# Designing a nanobody against ribonuclease P protein

The target is the ribonuclease P protein component from the Nitrospinae/Tectomicrobia group.

Target sequence: MRIRRGAEFALVLRKGRKRGNPLFTLHILRTEGAAVRLGVIASRGAGGAVQRNRAKRLLREAFRRLRPGLPPGLDMVAVAKRPLAEAGLSDVEGALRDALDRSGR

Starting nanobody, numbered sequentially along the chain: EVQLVESGGGLVQAGGSLRLSCAASGFPVRNGPMGWYRQAPGKQRVVVASILPDDFITYANSVKGRFTISRDNAKNTVYLQMNSLKPEDTAVYYCARRRGYFLNGVDSWGQGTQVTVSS

Here is the predicted structure of the unmutated complex.
């Protein structure tokens, strides 16, 4: 479920397709494996430690809810923004769904 | 107005081949994800092959190595080449204009074309 290694994060950030919104920026990279994985980056720009931990939990839970409908072979990285920690789970899920539901327009 | 018109279905013996076509109008097929789905008698409609954003292609496990999705931008047409057909491939096949990465994200459906594979 999770991207664990720094090199994997860097690859997705560098080569992935980028989709922004007010809560986070999502980077999406196609892979040849079967896994559908999410990494979360919450730096000091996303808030203090409590806010950053909440942002990570919200994104991971939103991803868990959406993952069953996705095709295999996706590595994604979400870069949290400050408003994310104040959002409700449904808002984060909606933003993540919208980022994945667009055709690149 | 968006329209998707499938053709090329029919009756074929097991081991045979068919090529399905999906003529699209109202949008260019080059600009977005497309897919082929099928619905067997008494079953739910399921994905067979998808063109995802960034033109990455995925297949259902049951058809990998036998089916190939492709598109011809000049003809605004999407194809499904079906080889080594089996009786379990019998279904109505639907072309779809897809939205995003979700396999169930479909903006528009065609009317469907019947494929029947006899043993």
């Amino acid at each position: 479920m999770r991207i664990r290694r720094g090199a994997e994060f860097a690859l997705v950030l560098r080569k992935g397709r980028k989709r922004g919104n007010p809560l986070f920026t999502l980077h999406i990279l196609r892979t040849e494996g079967a896994a559908v994985r999410l990494g979360v980056i919450a730096s000091r720009g996303a808030g203090g430690a409590v806010q950053r931990n909440r942002a990570k939990r919200l994104l991971r839970e939103a991803f868990r809810r959406l993952r069953p409908g996705l095709p295999p072979g996706l590595d994604m990285v979400a870069v949290a923004k400050r408003p994310l920690a104040e959002a409700g789970l449904s808002d984060v899920e909606g933003a993540l769904r919208d980022a994945l539901d667009r055709s690149g327009r | 107005e968006v329209q998707l018109v499938e053709s090329g279905g029919g009756l074929v013996q097991a081991g045979g081949s068919l090529r399905l076509s999906c003529a699209a109008s109202g949008f260019p097929v080059r600009n977005g994800p497309m897919g082929w789905y099928r619905q067997a008698p008494g079953k739910q409609r399921v994905v067979v092959a998808s063109i995802l954003p960034d033109d990455f292609i995925t297949y259902a496990n049951s058809v990998k190595g036998r089916f190939t999705i492709s598109r011809d931008n000049a003809k605004n047409t999407v194809y499904l080449q079906m080889n080594s057909l089996k009786p379990e491939d019998t279904a109505v096949y639907y072309c779809a204009r897809r939205r995003g990465y979700f396999l169930n994200g479909v903006d528009s459906w065609g009317q469907g074309t019947q494929v029947t594979v006899s043993s």

All structures and binding outcomes here are computational predictions, and none has been measured.

## Pro33→Arg

Problem: Pro33, in the binder's CDR1 loop, rests against target Ser103. What happens when arginine replaces it?

Solution: The design ranks far worse than the start, which remains the incumbent. The model cannot place it reliably on the target. A long, positive side chain may fit poorly so close to target Arg105.

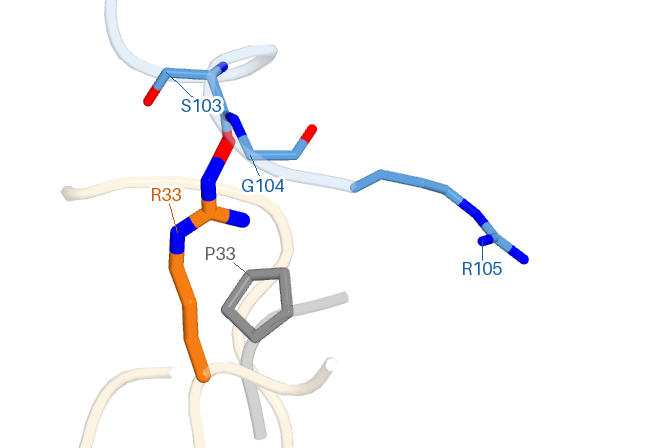
Pro33→Arg, with the old side chain in gray, the new one in orange, and target Ser103, Gly104 and Arg105 in blue. Only one of the repeated predictions is pictured each time, with dashes for its possible hydrogen bonds; only those that persist from model to model count as bonds in the text.

## Leu103→Tyr

Problem: In CDR3, binder Leu103 touches target Pro71 and forms a backbone hydrogen bond with target Gly69. How does tyrosine compare?

Solution: Predicted affinity rises, and this design becomes the incumbent. Tyr103 keeps the hydrogen bond and lies against target Gly69, Leu70 and Pro71, so its broad ring probably covers this loop better. Elsewhere, binder Tyr101 reaches target Pro71, and binder Pro53 takes over from Pro33 against target Ser103.

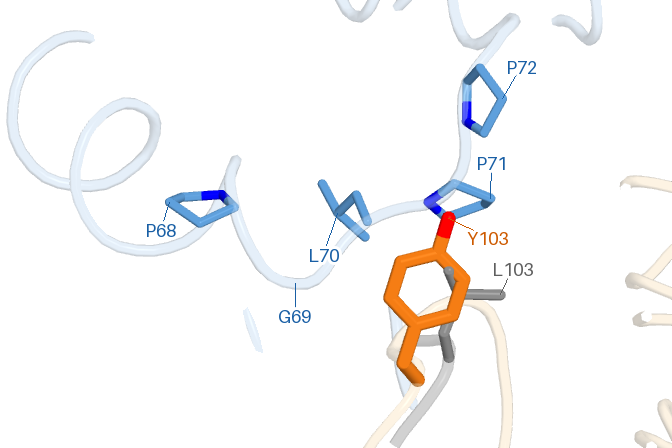
Leu103→Tyr beside the target loop from Pro68 to Pro72.

## Thr58→Asn and Phe102→Leu

Problem: Binder Thr58, in CDR2, only grazes target Arg30, Pro71 and Pro72, while Phe102, in CDR3, sits against target Leu66, Gly69, Leu70, Arg97 and Leu100. What follows from asparagine at 58 together with leucine at 102?

Solution: The pair is predicted to be advantageous and joins the incumbent. Asn58 meets target Pro71, and Leu102 keeps the phenylalanine's partners except Leu66. Binder Phe56 gains target Leu74, while binder Leu52 and Tyr101 lose target Pro71, and binder Pro53 leaves target Ser103. Because the replacements arrive together, neither can be credited alone.

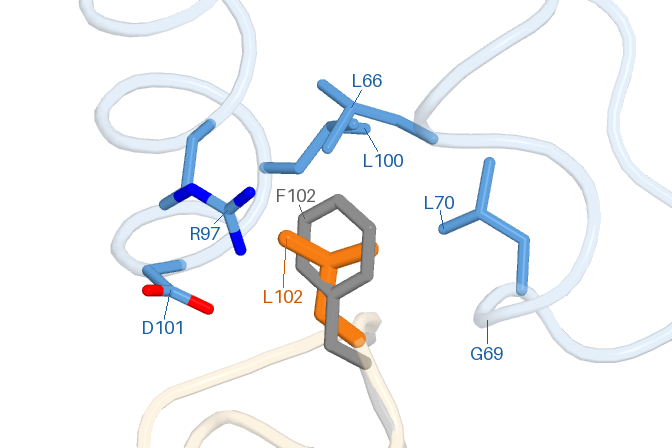
Phe102→Leu among target Leu66, Gly69, Leu70, Arg97 and Leu100.

## Asn58→Trp and Arg97→Trp

Problem: Binder Asn58 contacts target Pro71, whereas the binder's Arg97, in CDR3, has no consistent target partner. What if both become tryptophan?

Solution: By the model, this design is far less likely to bind, and the incumbent stays. No dependable complex emerges. Either bulky ring might crowd the interface or distort the binder's loops, but their effects cannot be separated.

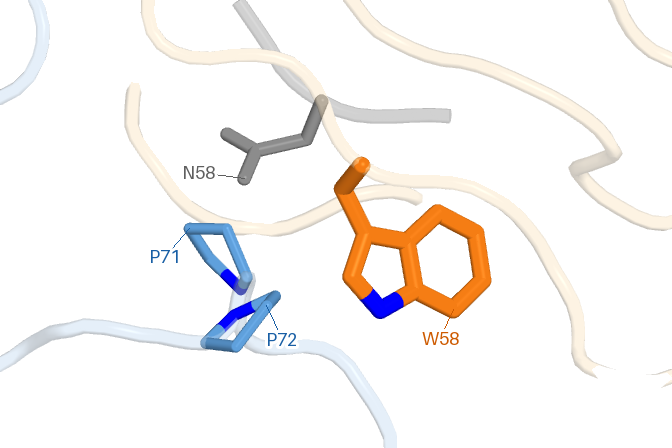
Asn58→Trp near target Pro71 and Pro72.

## Arg99→Glu

Problem: Binder Arg99, in CDR3, lies against Asp101 on a target helix and forms a salt bridge with it. How does glutamate fare here?

Solution: Predicted affinity falls steeply, so Arg99 stays. The model finds no convincing bound arrangement, probably because the replacement turns attraction to the aspartate into repulsion.

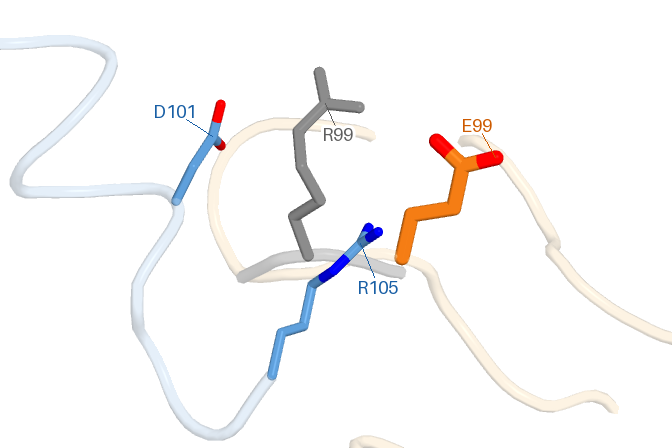
Arg99→Glu with target Asp101 and Arg105.

## Arg97→Leu

Problem: The binder's Arg97 makes no lasting contact with the target. What does replacing it with leucine do?

Solution: The design ranks worse and is set aside. Leu97 finds no steady partner either, but contacts shift elsewhere. Binder Asp54 loses its salt bridge to target Arg17, and binder Phe56 trades target Leu74 for Pro72. Binder Pro53 and Tyr101 gain target Arg105 and Pro71, respectively. The cost may be indirect, though these mixed changes do not clearly explain it.

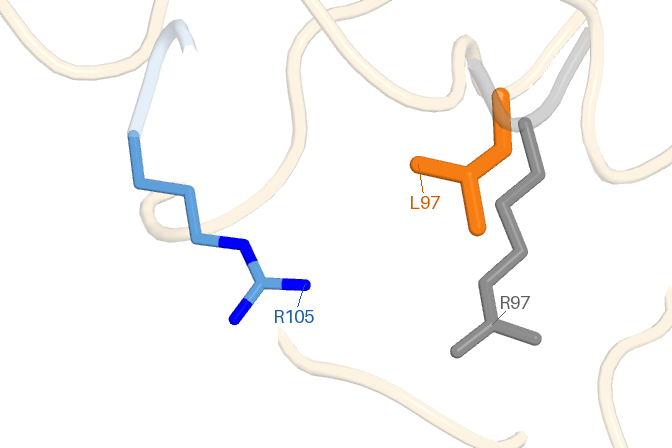
Arg97→Leu in the binder, shown with target Arg105.

## Arg99→Asn

Problem: Binder Arg99 still pairs with target Asp101. What is the effect of neutral, polar asparagine?

Solution: The replacement is predicted to be severely damaging, and the incumbent stands. The binder's placement becomes uncertain. Asparagine brings no negative charge, which suggests that losing arginine's reach or positive charge is costly even without repulsion.

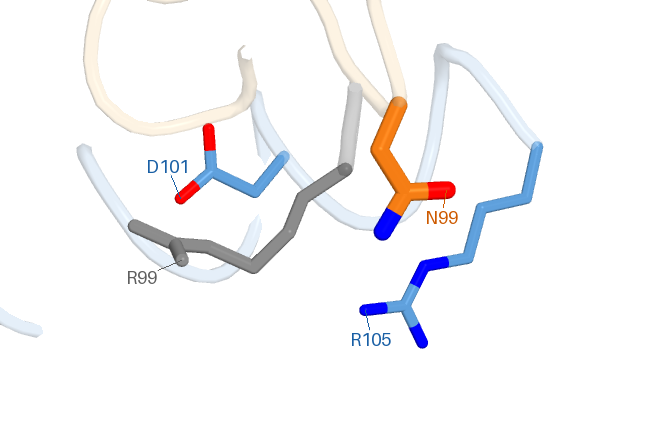
Arg99→Asn with target Asp101 and Arg105.

## Leu102→Val

Problem: Binder Leu102 nestles between Gly69 and Leu70 of the target loop and Arg97 and Leu100 of the target helix. How does valine, also hydrophobic, compare?

Solution: Valine is predicted to diminish binding greatly, so leucine remains. There is no reliable complex to inspect. Being shorter and branched next to the backbone, valine plausibly cannot reach the target's leucines.

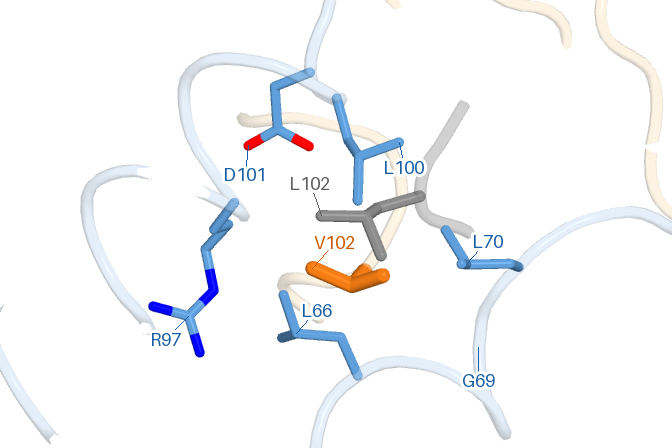
Leu102→Val among target Leu66, Gly69, Leu70, Arg97 and Leu100.

## Leu52→Tyr

Problem: Binder Leu52, in CDR2, touches target Pro71 in the starting design but has no stable partner in the incumbent. What does tyrosine do here?

Solution: This design ranks far better and takes over as the incumbent. Tyr52 rests on target Gly104, and binder Pro53 meets target Arg105. Binder Tyr101 regains target Pro71 and adds a backbone hydrogen bond with target Ser103. In exchange, binder Asp54 loses its salt bridge to target Arg17, and binder Phe56 leaves target Leu74. The longer ring probably spans a gap to the glycine, helping the target's C-terminal loop settle against the binder.

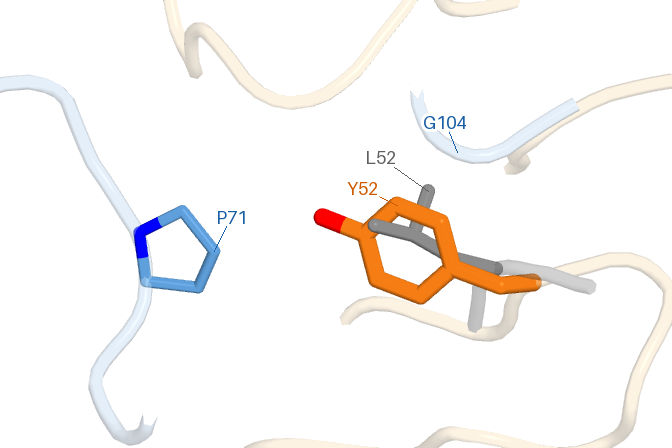
Leu52→Tyr with target Pro71 and Gly104.

## Arg99→Lys

Problem: Binder Arg99 now combines its contact and salt bridge at target Asp101 with a backbone hydrogen bond to target Arg105. What happens with lysine?

Solution: Lysine is predicted to be tolerated, ranking about the same, and the incumbent keeps arginine. Lys99 retains the Asp101 contact and the hydrogen bond, but not the salt bridge. Taken with glutamate and asparagine, this suggests that a long, positive side chain matters more than that exact pairing.

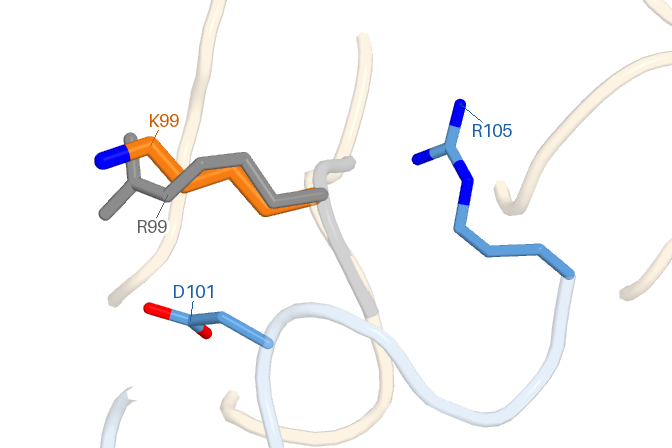
Arg99→Lys with target Asp101 and Arg105.

## Leu102→Ala

Problem: In the incumbent, binder Leu102 presses against target Leu70, Arg97 and Leu100. How does the design respond to alanine?

Solution: Predicted affinity falls sharply, and Leu102 is retained. The model settles on no trustworthy arrangement. As with valine, the side chain is probably too short to fill the hydrophobic space between loop and helix.

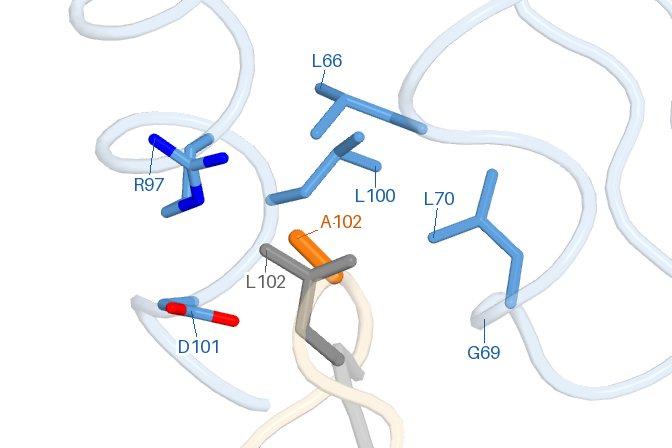
Leu102→Ala among target Leu66, Leu70, Arg97 and Leu100.

## Pro53→His

Problem: Binder Pro53, in CDR2, leans on target Arg105. What comes of placing histidine there?

Solution: The model makes this design less likely to bind, so proline stays. His53 loses the Arg105 contact and only brushes target Arg17. Proline's rigid ring may both supply a compact contact surface and hold CDR2 in shape.

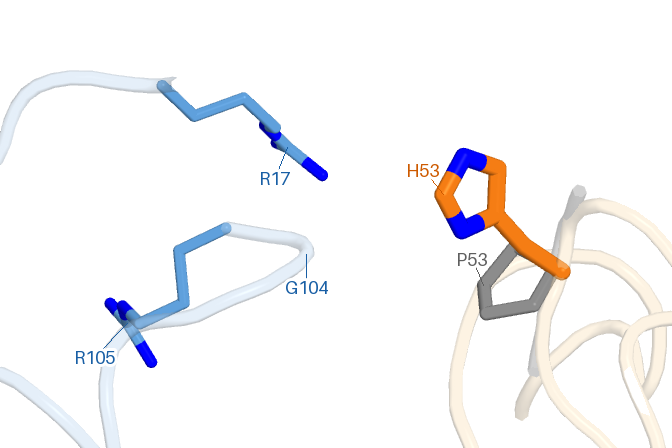
Pro53→His with target Arg17, Gly104 and Arg105.

## Gly100→Gln

Problem: The backbone of binder Gly100, in CDR3, forms a hydrogen bond with that of target Asp101. What does adding a glutamine side chain do?

Solution: The design ranks far worse, leaving the incumbent in place. No bound structure is predicted with confidence. Glycine allows a close approach and unusual backbone angles, and this position may need either.

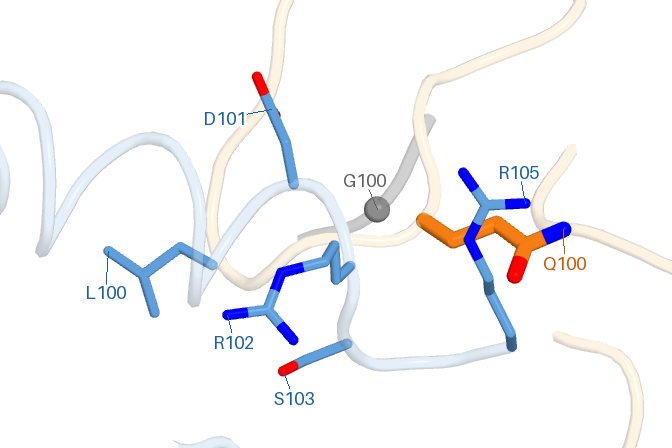
Gly100→Gln laid onto the earlier design's pose, with target Leu100, Asp101, Arg102, Ser103 and Arg105.

## Tyr101→Ile

Problem: Binder Tyr101, in CDR3, touches target Ile28, Arg30, Pro71, Leu74, Ser103 and Gly104. It also forms a hydrogen bond to target Arg30, and its backbone pairs with those of target Leu100 and Ser103. How does isoleucine compare?

Solution: Isoleucine is predicted to diminish binding and is not carried forward. Ile101 preserves the backbone bonds and contacts target Leu70, Leu100 and Ser103, but loses the other partners, including the strand residues Ile28, Arg30 and Leu74. Tyrosine's length and hydroxyl group probably suit that partly hydrophobic, partly polar surface better.

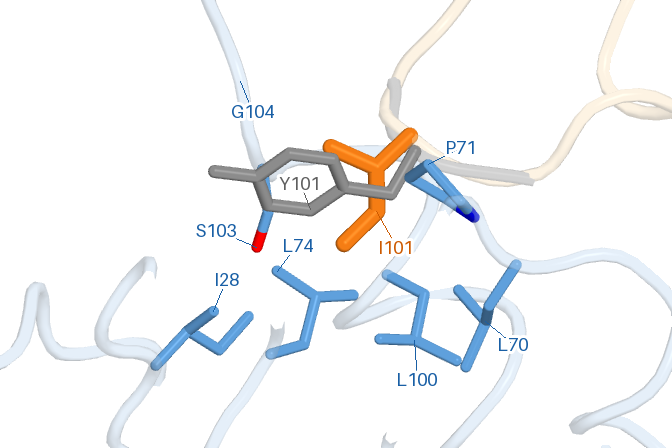
Tyr101→Ile among target Ile28, Leu70, Pro71, Leu74, Leu100 and Ser103.

## Arg99→Glu alongside Tyr52

Problem: With Tyr52 in the binder, Arg99 forms a salt bridge with target Asp101 and a backbone hydrogen bond to target Arg105. How does glutamate fare in this setting?

Solution: It is again predicted to be highly damaging, and the incumbent is unchanged. The model cannot position the binder with any certainty. The contacts gained with Tyr52 apparently cannot offset a negative charge facing the aspartate.

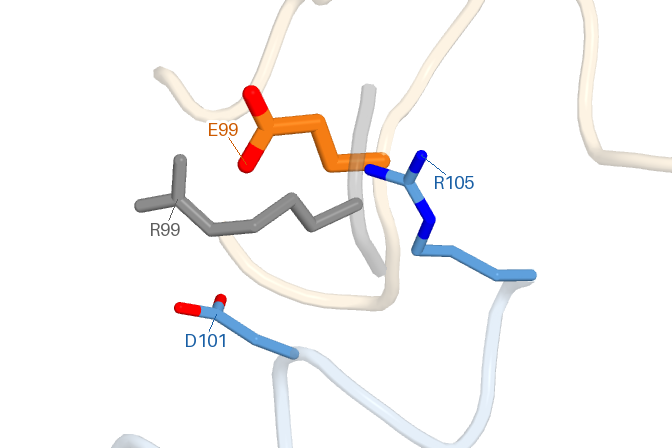
Arg99→Glu beside target Asp101 and Arg105.

## Gly100→His and Leu102→Trp

Problem: Binder Gly100 shares a backbone hydrogen bond with target Asp101, and binder Leu102 contacts target Leu70, Arg97 and Leu100. What if they become histidine and tryptophan, respectively?

Solution: Binding becomes much less likely, by the model, and neither replacement is kept. No credible complex results. The glutamine design suggests that losing glycine could be enough, so tryptophan's own effect remains unknown.

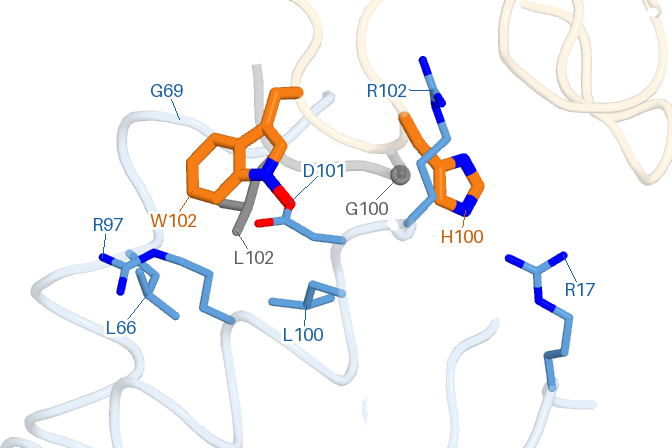
Gly100→His and Leu102→Trp with target Leu66, Gly69, Arg97, Leu100 and Asp101.

## Tyr103→Asn

Problem: Binder Tyr103 covers target Gly69, Leu70 and Pro71, with a backbone hydrogen bond to Gly69. What changes with asparagine?

Solution: Predicted affinity falls, and tyrosine stays. Asn103 keeps the hydrogen bond and the Gly69 contact but loses Leu70 and Pro71. Leucine, tyrosine and asparagine all make that bond, so tyrosine's advantage probably lies in covering more of the nonpolar loop.

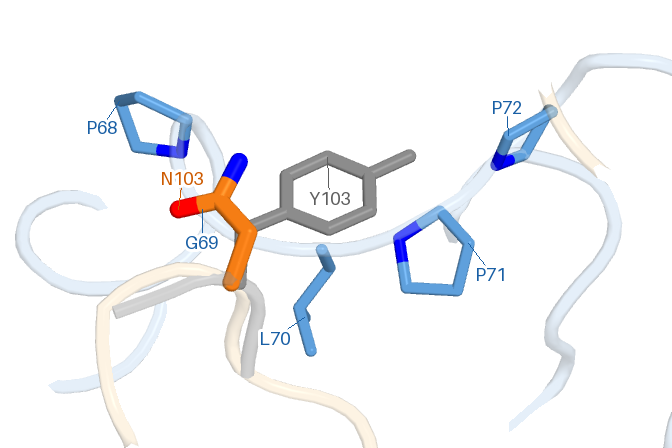
Tyr103→Asn beside the target loop from Pro68 to Pro72.

## The resulting nanobody

The best design overall carries Leu52→Tyr, Thr58→Asn, Phe102→Leu and Leu103→Tyr. It ranks far better than the start, and its interface is predicted with confidence.

Final sequence: EVQLVESGGGLVQAGGSLRLSCAASGFPVRNGPMGWYRQAPGKQRVVVASIYPDDFINYANSVKGRFTISRDNAKNTVYLQMNSLKPEDTAVYYCARRRGYLYNGVDSWGQGTQVTVSS

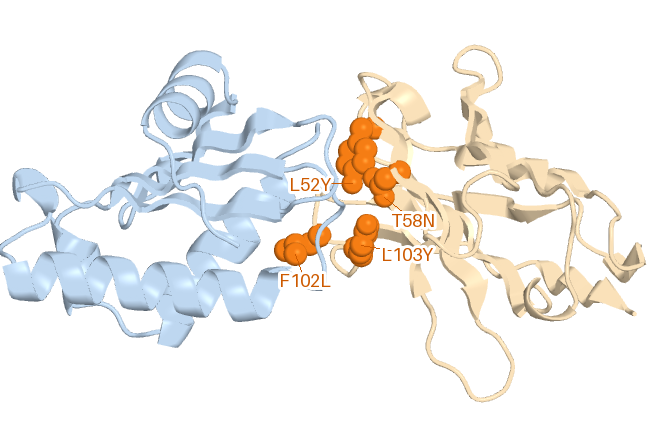
The whole final complex, with the target in pale blue, the binder in pale orange, and side chains that differ from the start as orange spheres.

## What this target wants from a binder

The predictions favor an interface carried by binder positions 99 to 103 in CDR3, which form backbone hydrogen bonds with the target. Position 99 does best with a long, positive side chain, arginine or lysine, facing target Asp101, and position 100 with glycine. Tyrosine is favored at 101, where it reaches the target's strands, and at 103, where it covers the loop around target Pro71. Position 102 suits a hydrophobic side chain with at least leucine's reach toward target Leu70 and Leu100.

In CDR2, the predictions favor tyrosine at 52 and proline at 53, against target Gly104 and Arg105. In the final model, binder Asp54 forms a salt bridge with target Arg30, binder Phe56 lies against that same arginine, and binder Asn58 touches target Pro72, although no design isolates their contributions.

By the model, the binder should avoid negative or short polar residues at 99, added bulk at 100, and short side chains at 101 to 103. Arginine at 33, histidine at 53 and paired tryptophans at 58 and 97 are also disfavored. So is leucine in place of the binder's Arg97, which suggests that even a residue with no steady target contact can matter to predicted binding.